Interviewer: The target is a bacterial ABM domain-containing protein.

Target sequence: MFVHMSIHSPRDAFRDHLRDSMHRFGGALENVDGFIDGGVFEDEKTGQLIGMCRWRSRQDMEENIHVAAEAVQHDDFDRWEYNPPTSFLLEEK

Starting minibinder: SVFERAKELKKELKELIKELSKMPEFEDVEANVQAFVLEGIPSYFVVIKPKEPVEDEEIKEELKKVMEERAKYFKAFAEKHGVKIFVILS

Computed backbone of the complex, before any changes:
């Protein structure tokens, strides 16, 4: 199992816009081969939004994540968040 | 900070996109950029696609070659600045 995770720092006025974008990112993958599931979470302490997508393999993720990137390609992230997200590629051990 | 560097290079990447859009050979394609930080490295998705939907398969193949030529500029940018660019041909 392989996980793609991203940590976003939304501006308060645009939290719902960013949350919606993150849901569209994961939603675009719903029927993609090798995609297991995804979720959008909030860190209650910091207010950061965390996206997580689970994949059967790194290769499945690498071959298909573009579908999600395309789904959010027109979103105004510069306006909605303080910084680009920090992303992680995690292998289950 | 890596975030400030990522934002600065995103601006430069957007300027490159604008300059490429002025070239006649690229008039029928467009590009969008999203930034992120991966393993401490500024990283970008760059989606290249036709400006208008195309149904003719021969025209689609010609546009794909145009998009591949445009992609070379983004790969050169990535090498020059030491960043990662994931080019997506839509």
């Amino acid at each position: 199992m392989f996980v793609h995770m991203s940590i976003h720092s939304p501006r308060d006025a645009f939290r719902d816009h960013l949350r919606d974008s993150m849901h569209r990112f994961g939603g675009a993958l719903e029927n993609v081969d090798g995609f297991i599931d995804g979720g959008v979470f909030e860190d209650e302490k910091t207010g950061q939004l965390i996206g997580m997508c689970r994949w059967r393999s790194r290769q499945d993720m690498e071959e298909n994540i573009h579908v999600a990137a395309e789904a959010v390609q027109h979103d105004d992230f510069d306006r909605w968040e303080y910084n680009p997200p920090t992303s992680f590629l995690l292998e289950e051990k | 900070s890596v975030f400030e560097r990522a934002k600065e290079l995103k601006k430069e990447l957007k300027e490159l996109i604008k300059e490429l859009s002025k070239m006649p050979e690229f008039e029928d394609v467009e590009a969008n950029v999203q930034a992120f930080v991966l393993e401490g490295i500024p990283s970008y998705f760059v989606v290249i696609k036709p400006k208008e939907p195309v149904e003719d398969e021969e025209i689609k193949e010609e546009l794909k070659k145009v998009m591949e030529e445009r992609a070379k500029y983004f790969k050169a940018f990535a090498e020059k600045h030491g960043v990662k660019i994931f080019v997506i041909l839509s």

None of these binders has been made or assayed; structures and outcomes alike are predictions.

What does the binder substitution V37E do?

Designer: Val37, in the first strand, forms backbone hydrogen bonds with target Pro85 and Ser87. The mutant ranks far below the starting design, with no reliable binding mode. A charge may be poorly tolerated where the two backbones pair.

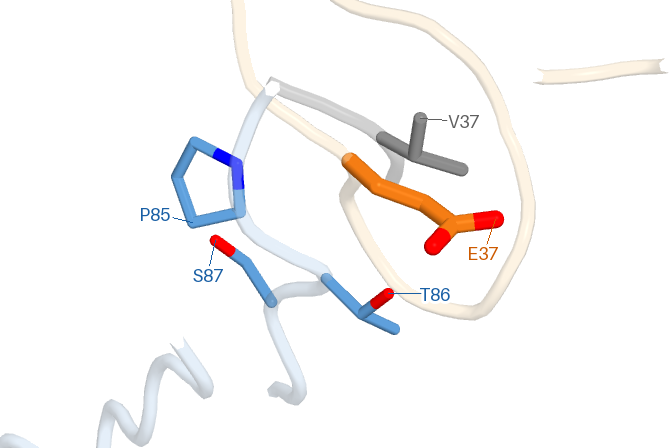
V37E overlaid on the earlier pose, with the old side chain gray, the new one orange, and target Pro85, Thr86 and Ser87 blue. Only one of the repeated predictions is pictured each time, with dashes for its possible hydrogen bonds; the text goes by what most predictions agree on, which may be fewer bonds.

Interviewer: And F36I, next door?

Designer: Phe36 rests against target Pro85. The mutant underperforms in silico. Isoleucine keeps that contact, but a flat aromatic face probably suits the proline ring better.

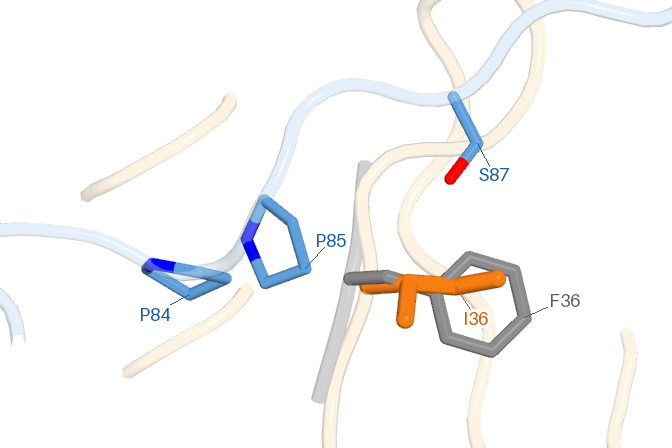
F36I with target Pro84, Pro85 and Ser87.

Interviewer: What about A35R?

Designer: Ala35, on the same strand, sits against target Pro84. Arginine is strongly disfavored by the calculation, and no convincing complex emerges. Its long side chain likely lacks room.

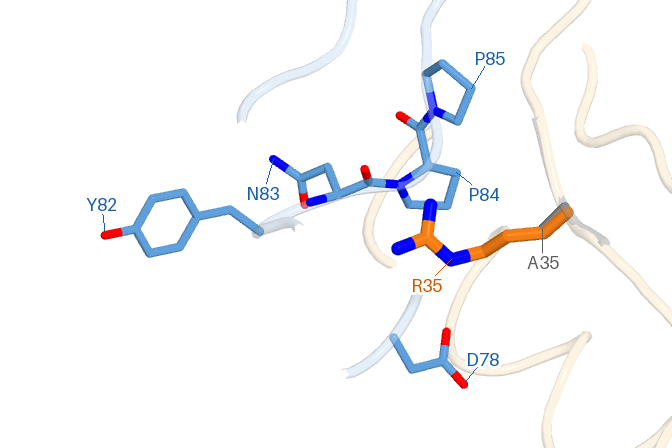
A35R overlaid on the earlier pose, near target Asp78 and Tyr82 through Pro85.

Interviewer: How does S90T fare?

Designer: The binder's terminal Ser90 grazes target Glu70. The mutant ranks lower. Threonine meets target His66 and binder Asn32 gains a hydrogen bond to target Gln73, but binder Val47 and Ile88 lose their packing against target Gln73 and Glu70, respectively. The losses may outweigh the gains.

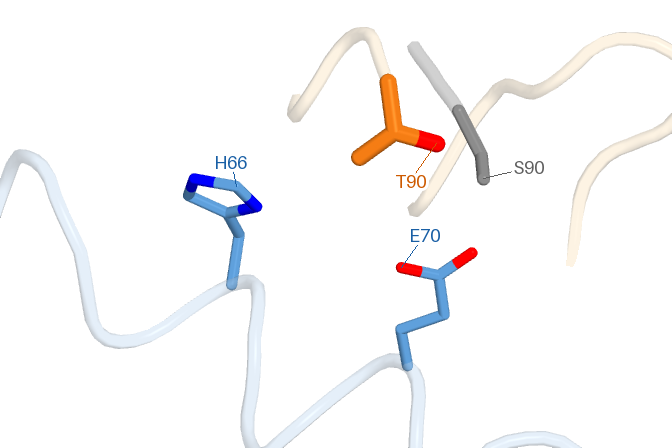
S90T with target His66 and Glu70.

Interviewer: And K14S?

Designer: Lys14, in the first helix, forms a salt bridge with target Asp78. The mutant is far inferior by the score and cannot be placed reliably. Short, neutral serine presumably cannot replace that charge pairing. The starting design remains the current lead.

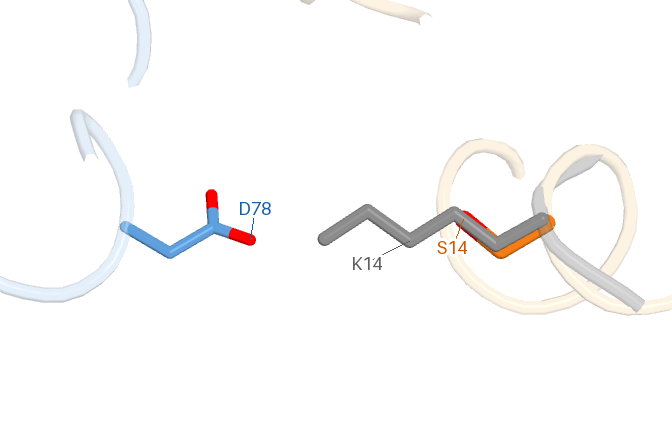
K14S overlaid on the earlier pose, with target Asp78.

Interviewer: What happens with K49Y?

Designer: Lys49, in the second strand, only brushes target Gln73 and His74. The mutant outperforms in silico and becomes the current lead. Tyrosine lies against His74, and binder Asn32 gains hydrogen bonds to both target residues. The ring may help settle the binder against this loop.

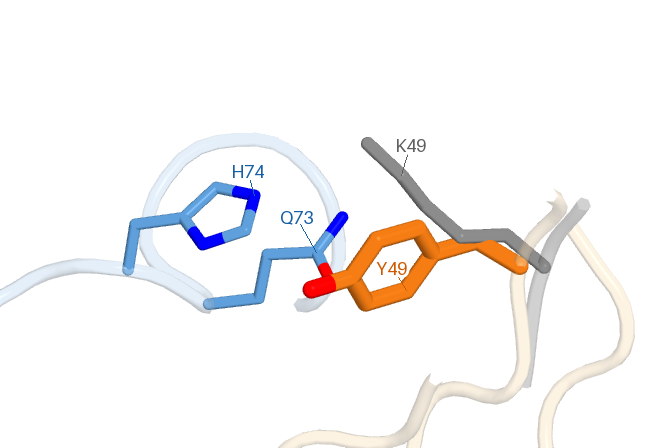
K49Y with target Gln73 and His74.

Interviewer: What about K10S with Y49Q?

Designer: Lys10, in the first helix, makes packing contact and a salt bridge with target Asp78, while Tyr49 touches target His74. The pair ranks far lower, without a dependable pose. Losing either interaction could be responsible.

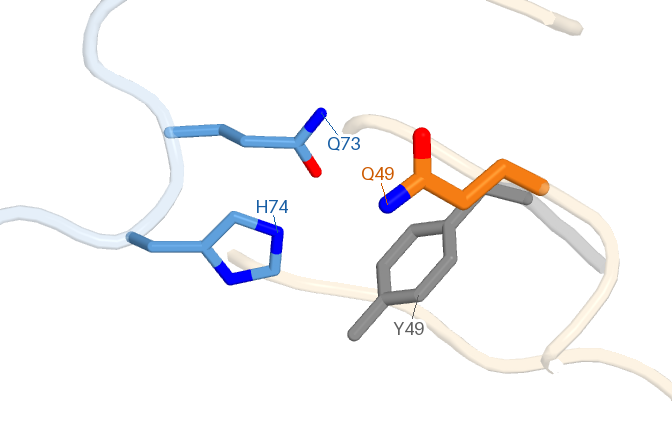
Y49Q overlaid on the earlier pose, with target Gln73 and His74.

Interviewer: And A35I, Y49S and S90G together?

Designer: Ala35, Tyr49 and Ser90 contact target Pro84, His74 and Glu70, respectively. The calculation strongly disfavors this mutant. Ile35 still meets Pro84, but Ser49 and Gly90 hardly reach the target. Hydrogen bonds from binder Lys7 to target Asn83 and binder Asn32 to His74 disappear. Crowding at 35 and lost packing elsewhere are both plausible causes.

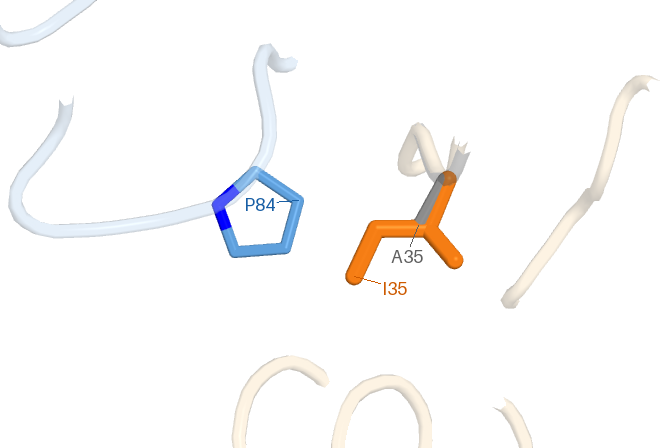
A35I with target Pro84.

Interviewer: What does Q34E do?

Designer: Gln34, in the first strand, hydrogen-bonds to the target backbone at Gln73 and Asp75 and leans on target Phe77. The mutant underperforms badly in silico. Glutamate keeps only the Phe77 contact. Though similar in shape, it lacks the amide that can donate hydrogen bonds to backbone carbonyls, which likely explains the drop.

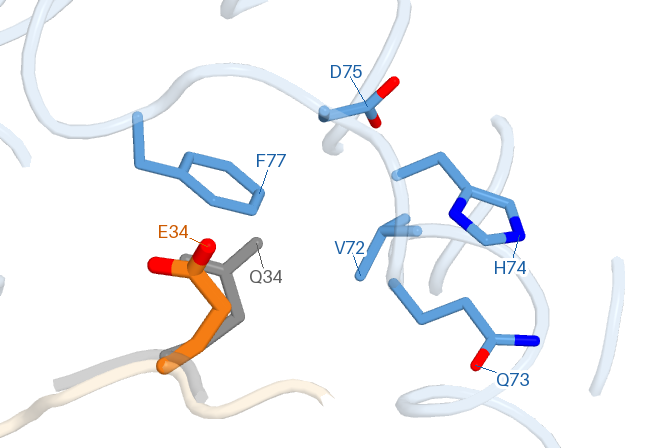
Q34E with target Val72 through Asp75 and Phe77.

Interviewer: How about Q34F, V47F and Y49K?

Designer: Gln34 holds that same backbone, while second-strand Val47 and Tyr49 touch target Gln73 and His74. This mutant ranks far lower, and no trustworthy complex is predicted. Lost hydrogen bonds, added bulk and removal of the tyrosine could each contribute.

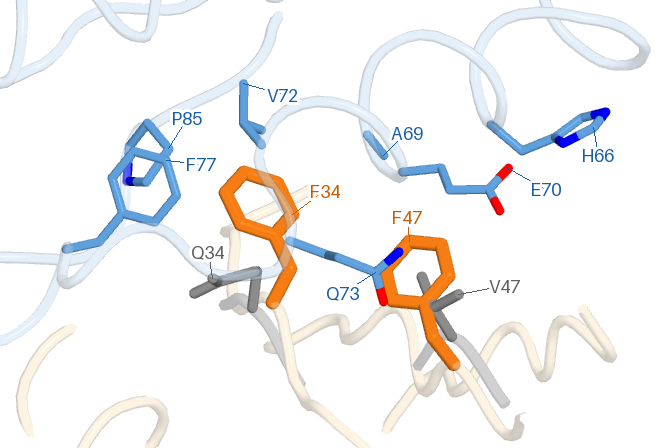
Q34F and V47F amid target residues including Glu70, Val72, Gln73 and Phe77.

Interviewer: And F86M?

Designer: Phe86, in the third strand, has no lasting contact with the target. Methionine is favored by the calculation and joins Tyr49 in the current lead. It reaches target Ile65, perhaps because a flexible hydrophobic chain can fit against this helix where a rigid ring cannot.

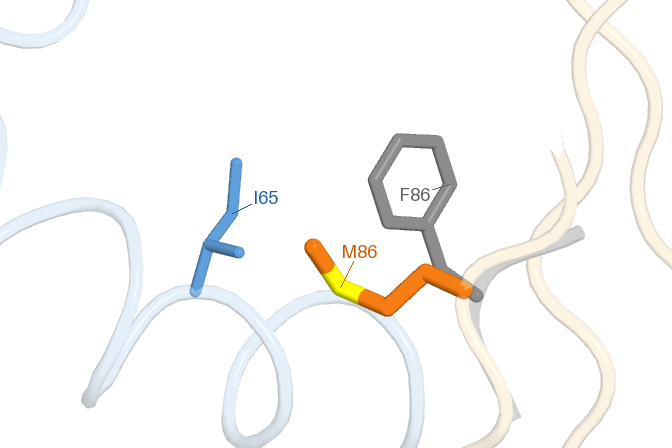
F86M with target Ile65.

Interviewer: What about F45H with Y49N?

Designer: Phe45, in the second strand, covers target Ile65 and Ala69; Tyr49 by now only skims target Gln73 and His74. The pair is superior by the score, and both substitutions are kept. His45 retains the Ala69 contact and Asn49 hydrogen-bonds to Gln73, although binder Asn32 loses its bond to His74. Trading a glancing contact for a hydrogen bond may help, but neither substitution can be credited alone.

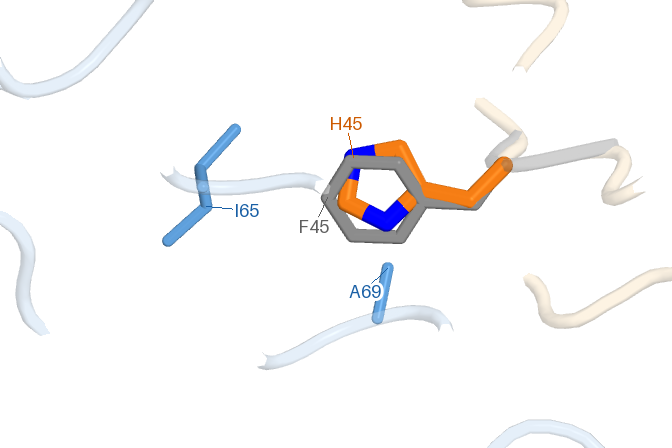
F45H with target Ile65 and Ala69.

Interviewer: And E30Y, R70M and K84R?

Designer: Glu30, in the first strand, grazes target His74. Binder Arg70, in the second helix, and Lys84, in the third strand, make no persistent target contact. The mutant ranks higher and becomes the current lead. Tyr30 merely brushes target Gln73 and His74, and the other two still make no stable contact, so the contacts do not explain the gain.

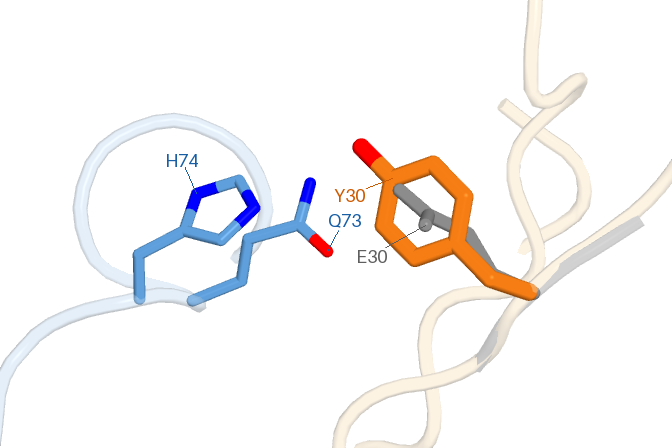
E30Y with target Gln73 and His74.

Interviewer: How do K10I, N49L and I88V fare together?

Designer: Lys10 pairs with target Asp78, Asn49 bonds to target Gln73, and third-strand Ile88 rests on target His66 and Glu70. The mutant is far inferior by the score. The Lys10 salt bridge is gone, Leu49 offers Gln73 only packing, and Val88 keeps only His66. Binder Asn32 and Gln34 also lose hydrogen bonds to the target loop. New contacts from binder Tyr30 to target His74 and binder Phe36 to target Ser87 apparently cannot offset the combined losses.

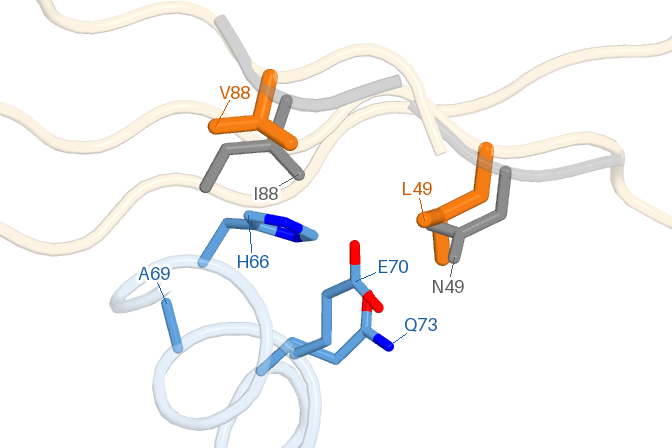
I88V and N49L with target His66, Ala69, Glu70 and Gln73.

Interviewer: What does V37K do?

Designer: Val37 still pairs its backbone with target Pro85 and Ser87. Lysine ranks far lower. The pairing survives, with added packing from Lys37 to target Thr86 and binder Lys7 to target Asn83, but binder Ser90 loses a hydrogen bond to target Glu70. Taken with V37E, this suggests that either charge is costly here, perhaps through partial burial.

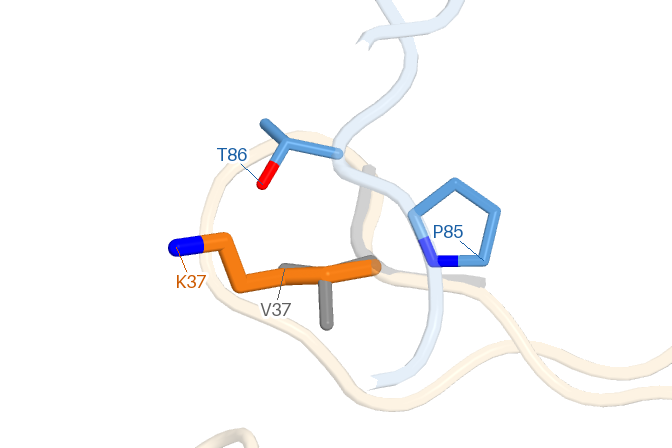
V37K with target Pro85 and Thr86.

Interviewer: And V37F?

Designer: This replaces the same backbone-paired valine, and it underperforms in silico. Phenylalanine keeps the pairing and touches target Pro84, but binder Gln34 loses its bond to the backbone of target Val72. Compact, strand-favoring valine probably fits better than a large ring.

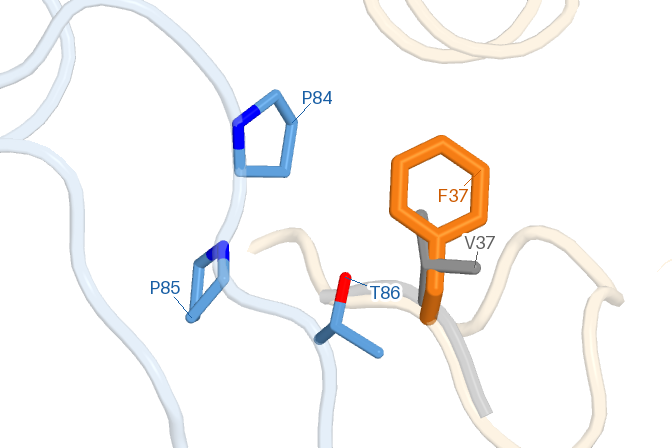
V37F with target Pro84, Pro85 and Thr86.

Interviewer: What about M86K?

Designer: Met86 lies against target Ile65. The mutant ranks about level, so the current lead keeps methionine. Lysine instead hydrogen-bonds to the backbone of target Glu62. Binder Gln34 trades backbone bonds at target Val72 and Gln73 for one at Ala69, and binder Asn32 loses its packing against Gln73. These changes may roughly cancel.

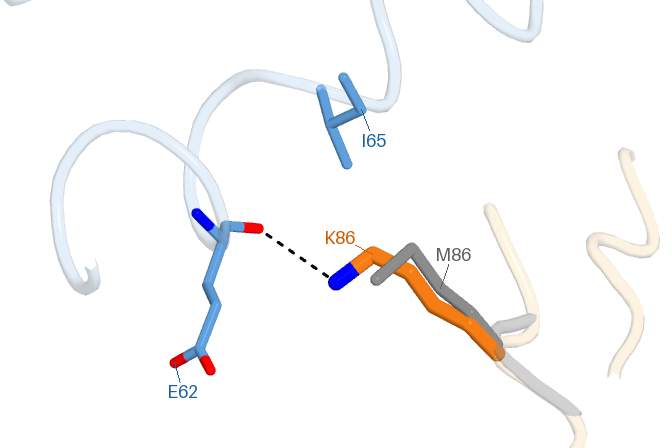
M86K with target Glu62 and Ile65.

Interviewer: Which design ranks highest overall?

Designer: The one carrying E30Y, F45H, K49N, R70M, K84R and F86M, which far outperforms the start in silico and has a confidently predicted interface.

Final sequence: SVFERAKELKKELKELIKELSKMPEFEDVYANVQAFVLEGIPSYHVVINPKEPVEDEEIKEELKKVMEEMAKYFKAFAEKHGVRIMVILS

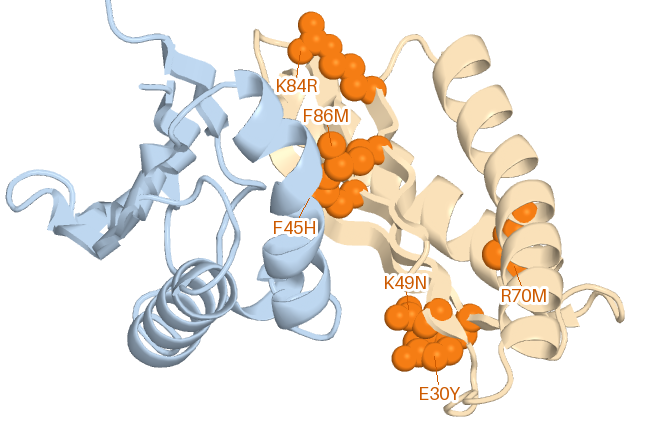
The final complex, with the target pale blue, the binder pale orange and side chains that differ from the start as orange spheres.

Interviewer: What does this target want from a binder?

Designer: The predictions favor a binder strand paired with the target backbone at Pro85 and Ser87. Along it, they prefer a small alanine at 35 against target Pro84, an aromatic ring at 36 against Pro85, and a compact, uncharged valine at 37. Binder Leu38 covers target Ser87 and Leu89.

On the first helix, they favor positive charges at binder positions 14 and probably 10, facing target Asp78. Binder Phe3 and Lys7 add contacts around target Asn83 and Pro84.

The target loop from Gln73 to Asp75 appears to want hydrogen-bonding amides, most clearly binder Gln34, supported by Asn32 and Asn49. Binder His45, Met86, Ile88 and Ser90 line the target helix from Ile65 to Glu70, and a long, flexible side chain, methionine or lysine, suits position 86.

The calculations disfavor bulk at binder position 35, charge or a large ring at 37, an acid at 34, threonine at 90, and giving up salt bridges to target Asp78.